# Nanobody substitutions against 6-carboxy-5,6,7,8-tetrahydropterin synthase

Target, from the Terrabacteria group (possibly a single domain): MYQLVVQVSFCGAHFLRDYEGPCANLHGHNYRVEARVSGSQLDGSGMLVDFKRVKQLLEDIVCPFDHRVTNEVPPFDEMNPTAENMARFVYGRLTEAVRPLGLKVDSVGIWETEKYGAFYSPGE

Starting nanobody: EVQLVESGGGLVQAGGSLRLSCAASGSISIIYKSRWYRQAPGKQRELVASISDSGRTKYVDSVKGRFTISRDNAENTLYLQMNSLKPEDTAVYYCWDLIQDLLVERYWGQGTQVTVSS

Co-folded model of the target and the binder:
């Protein structure tokens, strides 16, 4: 079993609805997004998949959030754009995107700061 | 695939009560948010009440104090208790769920008729 790690970044702003604290006010983050993708079968060049292909898929998923108020981008018009919810959202979209490649998404992480991040992986 | 089925509608006299149910069937992971909408003849569909996964509720002003939204997570069933019904509450009532599984998807029920006679 082989695993690749790919990271991308974007800038966005958000606020938390129905919350009592500073995060209820509009604020921004420089987000770092990390995806771990796995599979067993290498191609004729000895690669599980080209990193640039996975990076592009991940960039396409997060592009709608870049330089935006995340609360205006579905599904975050209906759910709070917490790091946890964003990690799970990206996980779902990337899983669908890599399925035709025969790959599995193991986890997605969303970092709001250099020190604080949330990871999502399916339970098991 | 998730299906939502409303029940409990019917004909009731003004001042009466009804309890609507919306049962969700299929493979369900997490229901993040649920809502009741209604649509009177010739009018646009309007929000009535919502409930979040944490249990926080919101109501349109015209039903505050008369309607109560609730959810039984063990049964995946959404309820709307409607008290002190008025003829202007006459509409088709629809349930709506925001379900978080692999993807976040929105599901609509087919509606149940509520008719309040004067």
């Amino acid at each position: 079993m082989y695993q690749l790690v790919v990271q991308v970044s974007f800038c966005g702003a958000h606020f938390l609805r129905d919350y009592e604290g500073p995060c209820a006010n509009l604020h921004g983050h420089n987000y770092r997004v990390e995806a771990r993708v796995s599979g067993s079968q290498l191609d004729g060049s000895g690669m599980l998949v080209d990193f640039k292909r996975v990076k592009q898929l991940l960039e396409d998923i997060v592009c709608p959030f870049d330089h935006r108020v995340t609360n205006e981008v579905p599904p975050f018009d209906e759910m709070n754009p917490t790091a946890e919810n964003m990690a799970r959202f990206v996980y779902g979209r990337l899983t669908e995107a890599v399925r035709p490649l025969g790959l599995k998404v193991d986890s997605v992480g969303i970092w709001e700061t250099e020190k604080y991040g949330a990871f999502y992986s399916p339970g098991e | 695939e998730v299906q939502l089925v409303e029940s409990g509608g019917g004909l009731v006299q003004a001042g009466g009560s009804l309890r609507l149910s919306c049962a969700a069937s299929g493979s369900i992971s997490i229901i993040y948010k649920s809502r009741w909408y209604r649509q009177a003849p010739g009018k646009q569909r309007e929000l009535v009440a919502s409930i979040s996964d944490s249990g926080r509720t919101k109501y349109v002003d015209s039903v505050k104090g008369r309607f109560t939204i609730s959810r039984d997570n063990a049964e995946n069933t959404l309820y709307l208790q409607m008290n002190s019904l008025k003829p202007e509450d006459t509409a088709v009532y629809y349930c709506w769920d925001l379900i978080q599984d692999l993807l976040v998807e929105r599901y609509w029920g087919q509606g149940t008729q509520v008719t309040v006679s004067s």

The site comprises target residues Pro75, Asp77, Glu78, Asn85, Arg88, Phe89, Tyr91, Gly92, Arg93, Thr95, Glu96 and Arg99 in helices, and Asp18, Pro74, Met79 and Asn80 in loops. The nanobody's CDR1 meets the target around Glu78, CDR2 reaches Asp18, and CDR3 lies across the helices.

All structures and effects here come from computation, not measurement. Numbering is sequential along each chain, not by an antibody scheme. Substitutions are always in the nanobody, and each mutant is built on and compared with the incumbent, the best design so far.

## 1. S29D+Q100W

Ser29 in CDR1 grazes target Arg88, and Gln100 in CDR3 rests against the same arginine. S29D+Q100W is predicted to improve binding, and the mutant becomes the incumbent.

Asp29 forms a salt bridge with Arg88, while Trp100 spreads over target Met79, Asn85, Arg88 and Phe89. The nanobody's Asp101 also gains a backbone hydrogen bond to Arg88, though its Arg56 loses one to target Asp18. Charge pairing and broader nonpolar burial could both contribute.

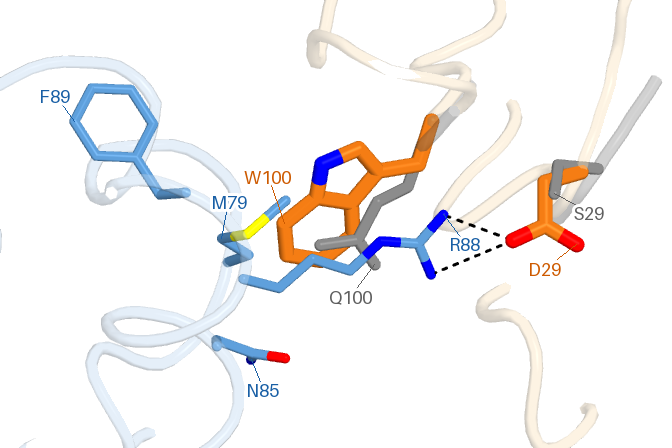
S29D+Q100W beside target Met79, Asn85, Arg88 and Phe89, with old side chains gray, new ones orange and target residues blue. In every panel, a dashed line is a polar contact in that particular model; a bond that most other predictions lack is treated as absent in the text.

## 2. I30Y

Ile30 in CDR1 only skims target Arg88. The I30Y variant is predicted to keep roughly the affinity of the incumbent, which stays in place.

Tyr30 is just as peripheral, so the ring seems to add little, although the nanobody's Tyr32 picks up a hydrogen bond to the backbone of target Asn80.

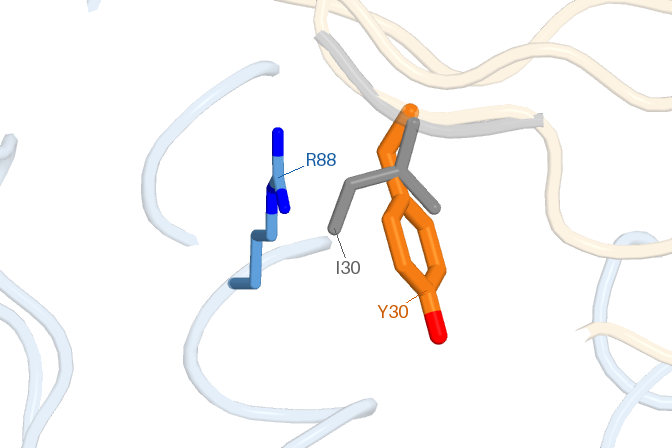
I30Y near target Arg88.

## 3. L98F+W100Y

In CDR3, Leu98 leans on target Glu78, and Trp100 covers the patch around target Met79 and Phe89. The computed call for L98F+W100Y is that binding is sharply down.

The mutant cannot be placed reliably on the target, so there are no contacts to interpret. Crowding at 98 and a smaller ring at 100 are both possible causes.

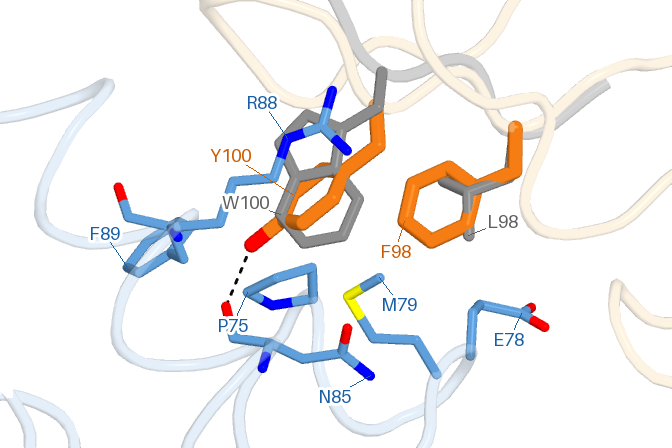
L98F+W100Y with target Pro75, Glu78, Met79 and Phe89.

## 4. R35K

Arg35 in CDR1 makes a salt bridge with target Glu78. Swapping in R35K is expected to leave the nanobody a stronger binder, and it is carried forward.

Lys35 keeps the bridge. Elsewhere, the nanobody's Tyr32 gains a hydrogen bond to the target's Asn80 backbone, and its Arg56 pairs with target Asp18. The slimmer cation may let neighboring residues settle better.

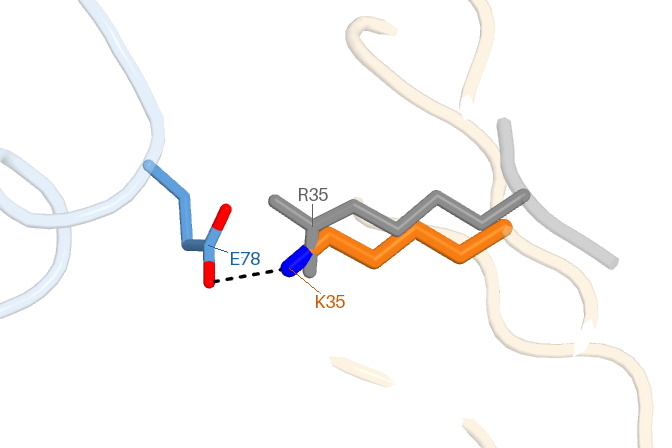
R35K beside target Glu78.

## 5. L102F

Leu102 in CDR3 lies along a target helix at Tyr91, Gly92, Thr95 and Glu96. L102F is predicted to impair binding, so the incumbent stands.

Phe102 loses Tyr91 while keeping the other contacts. A flat ring perhaps fits the surface beside the small glycine less closely than branched leucine does.

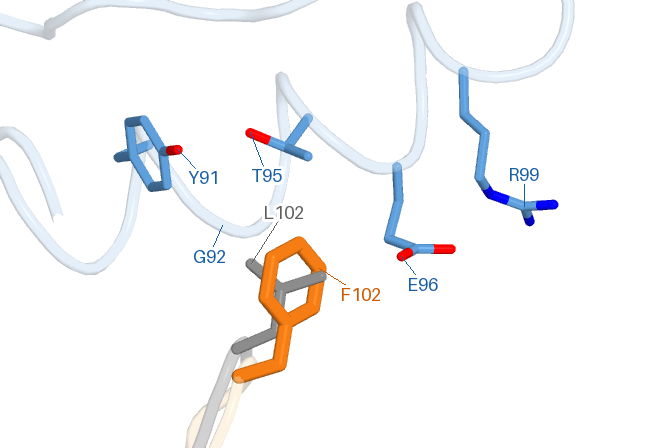
L102F against target Tyr91, Gly92, Thr95 and Glu96.

## 6. K33T+W100Q

Lys33 in CDR1 holds target Glu78 through a salt bridge and a hydrogen bond to its backbone; Trp100 covers the target's Met79 patch. The K33T+W100Q variant is predicted to lose affinity and is set aside.

Thr33 keeps only the hydrogen bond, and Gln100 reaches only target Arg88. The nanobody's Tyr32, Lys58 and Asp101 also lose polar contacts, though Ser54 gains one. Lost charge and lost burial may both matter.

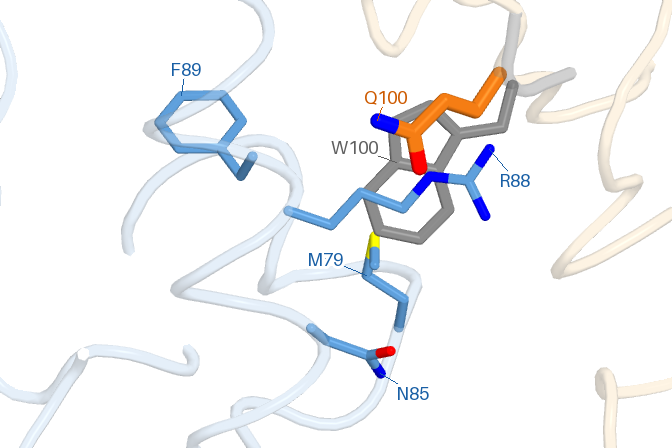
W100Q with target Met79, Asn85, Arg88 and Phe89.

## 7. I30Y+D101T

Ile30 sits at the fringe of target Arg88, with which Asp101 in CDR3 makes a backbone hydrogen bond. For I30Y+D101T, the modelled call is that binding is up, and both substitutions join the incumbent.

The contacts do not explain this: Tyr30 and Thr101 merely brush Arg88, and the nanobody's Trp100 and Val104 lose target Asn85 and Phe89, respectively. I30Y alone was neutral earlier, which hints at Thr101, but the two could act together.

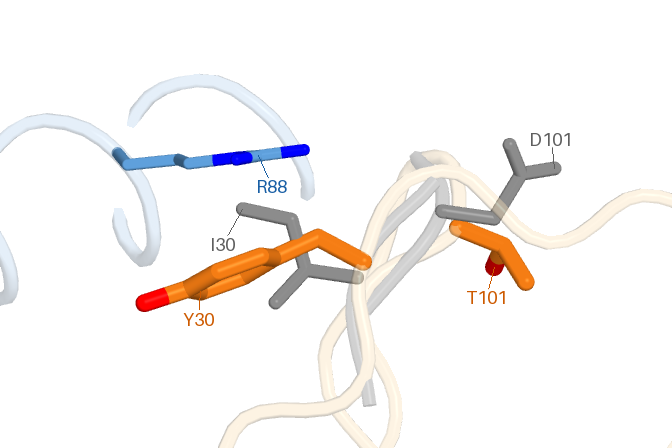
I30Y+D101T near target Arg88.

## 8. D29Y+L98Y

Asp29 pairs with target Arg88, and Leu98 now contacts target Glu78 and Met79. Introducing D29Y+L98Y is predicted to leave a much weaker binder, so neither is kept.

No dependable binding geometry emerges. The pair removes a charge partner and enlarges residue 98, and either change could be responsible.

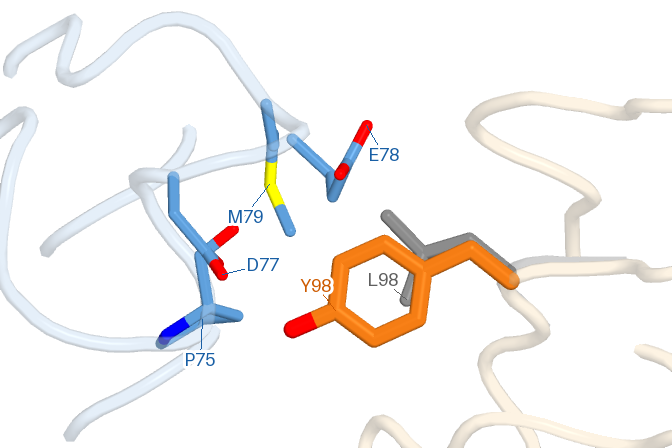
L98Y with target Pro75, Asp77, Glu78 and Met79.

## 9. Y32F+K33Y

Tyr32 rests on target Met79 and hydrogen-bonds to the Asn80 backbone, while Lys33 grips target Glu78. Y32F+K33Y is expected to impair binding severely and is dropped.

The modelled complex is too uncertain to read. Removing a hydroxyl and a positive charge together plausibly strips CDR1 of important polar anchors.

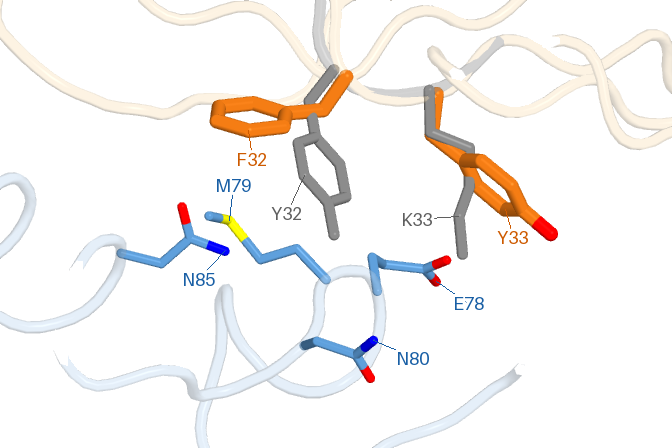
Y32F+K33Y with target Glu78, Met79 and Asn80.

## 10. W100Q+T101G

Trp100 contacts target Met79, Arg88 and Phe89, while Thr101 hardly reaches Arg88. The W100Q+T101G variant is expected to lose affinity, leaving the incumbent unchanged.

Gln100 retains only Arg88, and Gly101 stays marginal. The nanobody's Tyr32 and Lys33 lose their hydrogen bonds to the target backbone, and its Lys58 loses the salt bridge to target Asp18. The indole may help seat the whole interface, though glycine could also loosen the loop.

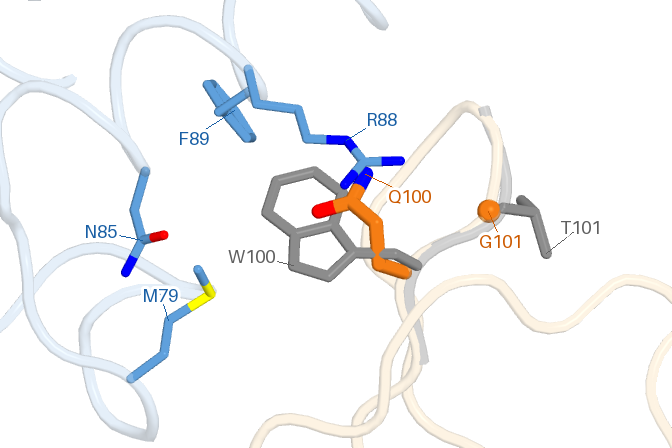
W100Q+T101G with target Met79, Arg88 and Phe89.

## 11. K33T+K35R

Lys33 and Lys35 both form salt bridges with target Glu78. The prediction for K33T+K35R is that binding is far down, and the lysines stay.

Thr33 scarcely reaches Glu78. Arg35 still pairs with it, and the nanobody's Arg106 joins in, apparently without compensating. This suggests that where the positive charges sit matters, although the loss cannot be assigned to Thr33 alone, since lysine was already favored at 35.

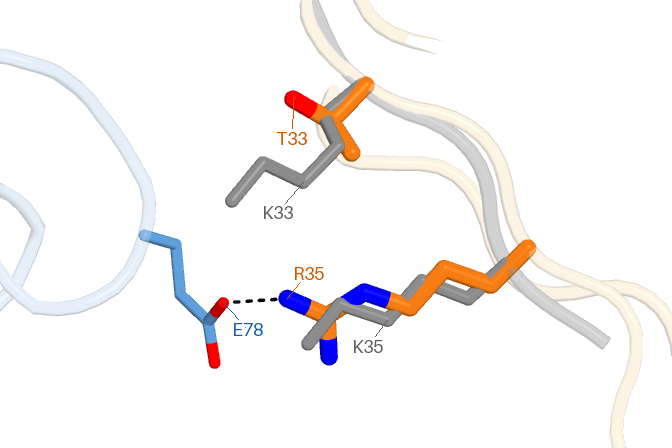
K33T+K35R around target Glu78.

## 12. W100Q+T101D

Trp100 spans target Met79, Arg88 and Phe89, with Thr101 at the edge of Arg88. Swapping in W100Q+T101D is predicted to give a far weaker binder, and the incumbent holds.

Gln100 again touches only Arg88, Asp101 finds no lasting partner, and the same polar contacts vanish as in mutant 10. These mutants differ only at 101, so aspartate suits this background less than glycine, perhaps because its charge goes unpaired.

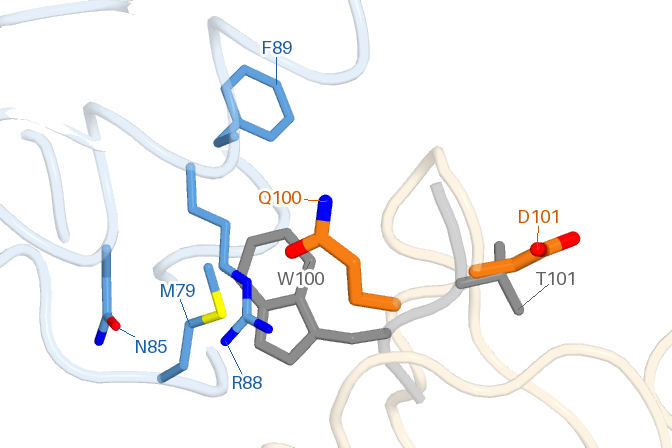
W100Q+T101D with target Met79, Arg88 and Phe89.

## 13. L98S

Leu98 nestles against target Glu78 and Met79. L98S is predicted to weaken binding greatly and is not kept.

Ser98 makes no persistent contact, and the nanobody's Lys33 loses its hydrogen bond to the Glu78 backbone. New packing by its Tyr32, Trp100 and Leu102 does not make up the difference. Leucine likely fills a space that small, polar serine leaves open.

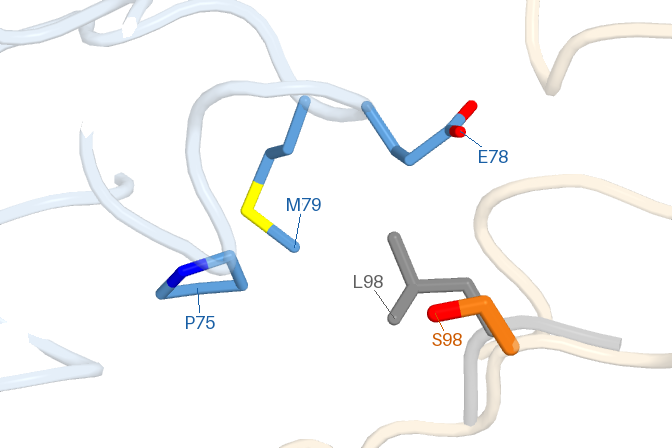
L98S with target Pro75, Glu78 and Met79.

## 14. K33V+L103F

Lys33 anchors target Glu78, and Leu103 in CDR3 lies over target Gly92, Arg93 and Glu96. The K33V+L103F variant is modelled as losing much affinity and is discarded.

Val33 has neither the salt bridge nor the hydrogen bond. Phe103 keeps leucine's partners, but the neighboring Leu102 slips off target Tyr91. The missing lysine is the more obvious suspect, though the ring may contribute.

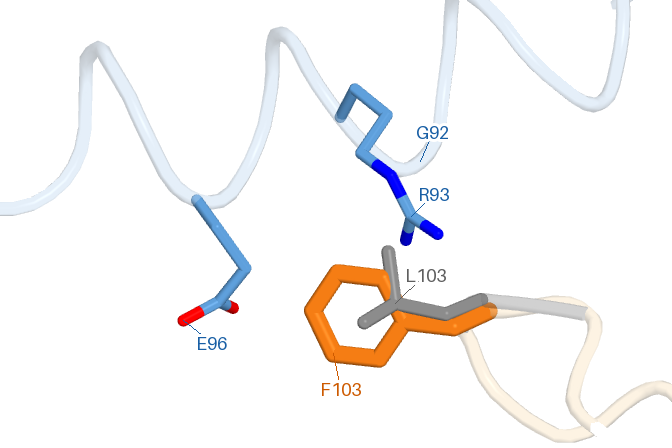
L103F against target Gly92, Arg93 and Glu96.

## 15. L98Y+L103R

Leu98 contacts target Glu78 and Met79; Leu103 covers target Gly92, Arg93 and Glu96. The computed call for L98Y+L103R is that binding is steeply down, so both leucines stay.

Tyr98 trades Met79 for target Pro75, hydrogen-bonding to its backbone. Arg103 gains a salt bridge with Glu96 but leaves Gly92 and approaches the like-charged Arg93. Altered packing and repulsion may outweigh the new polar bonds.

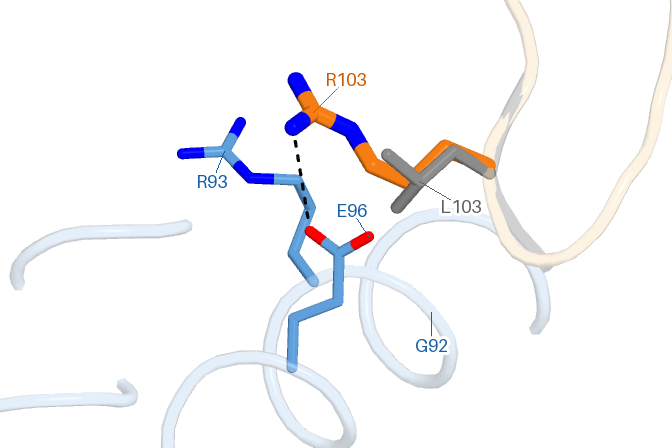
L103R with target Gly92, Arg93 and Glu96.

## 16. W100Q+R106Y

Trp100 sits on target Met79, Arg88 and Phe89, and Arg106 in CDR3 forms a salt bridge with target Asp77. Swapping in W100Q+R106Y is expected to leave a weaker binder, and the incumbent remains.

Tyr106 hydrogen-bonds to Asp77 and leans on target Glu78. Gln100 keeps only Arg88, and the polar losses of mutant 10 recur. That shared pattern points toward the missing tryptophan and leaves the effect of Tyr106 uncertain.

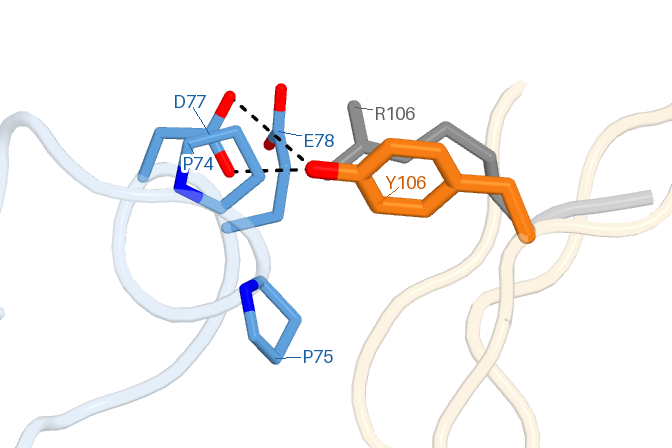
R106Y with target Pro74, Pro75, Asp77 and Glu78.

## What the predictions favor

The best design is mutant 7, which carries S29D+I30Y+R35K+Q100W+D101T. It is predicted to bind far better than the start, with a confidently modelled interface.

Final nanobody: EVQLVESGGGLVQAGGSLRLSCAASGSIDYIYKSKWYRQAPGKQRELVASISDSGRTKYVDSVKGRFTISRDNAENTLYLQMNSLKPEDTAVYYCWDLIWTLLVERYWGQGTQVTVSS

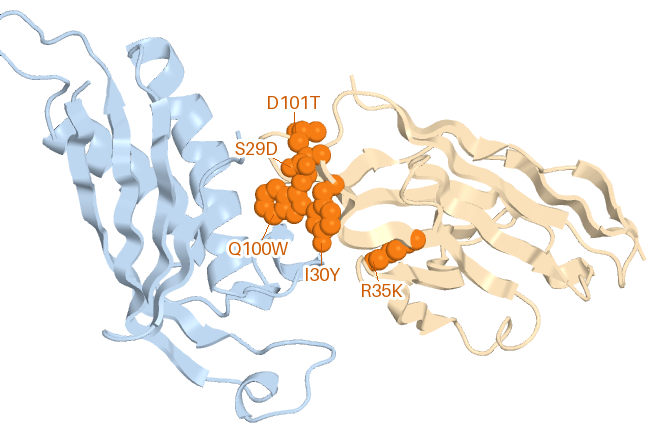
The final complex, with the target pale blue, the nanobody pale orange and side chains that differ from the start as orange spheres.

The predictions favor positive charge facing the target's acidic residues. Nanobody Lys33 and Lys35 converge on target Glu78, with lysine preferred to arginine at 35. Lys58 pairs with target Asp18 and Arg106 with target Asp77, while Asp29 answers the positive target Arg88, though none of these last bridges is tested alone.

Nonpolar packing appears to need the right size. Around target Met79, the favored nanobody residues are leucine at 98, a broad tryptophan at 100 that reaches target Phe89, and Tyr32, which also bonds to the target's Asn80 backbone. Leucines at 102 and 103 suit the helix around target Gly92. Tyr30 and Thr101 are peripheral, and their joint benefit is unexplained.

The predictions argue against serine at 98, phenylalanine at 102 and an unpaired aspartate at 101. Every mutant that replaces Lys33, Trp100 or Leu103, or puts a ring at 98, also fares worse, although those changes always come with a second substitution.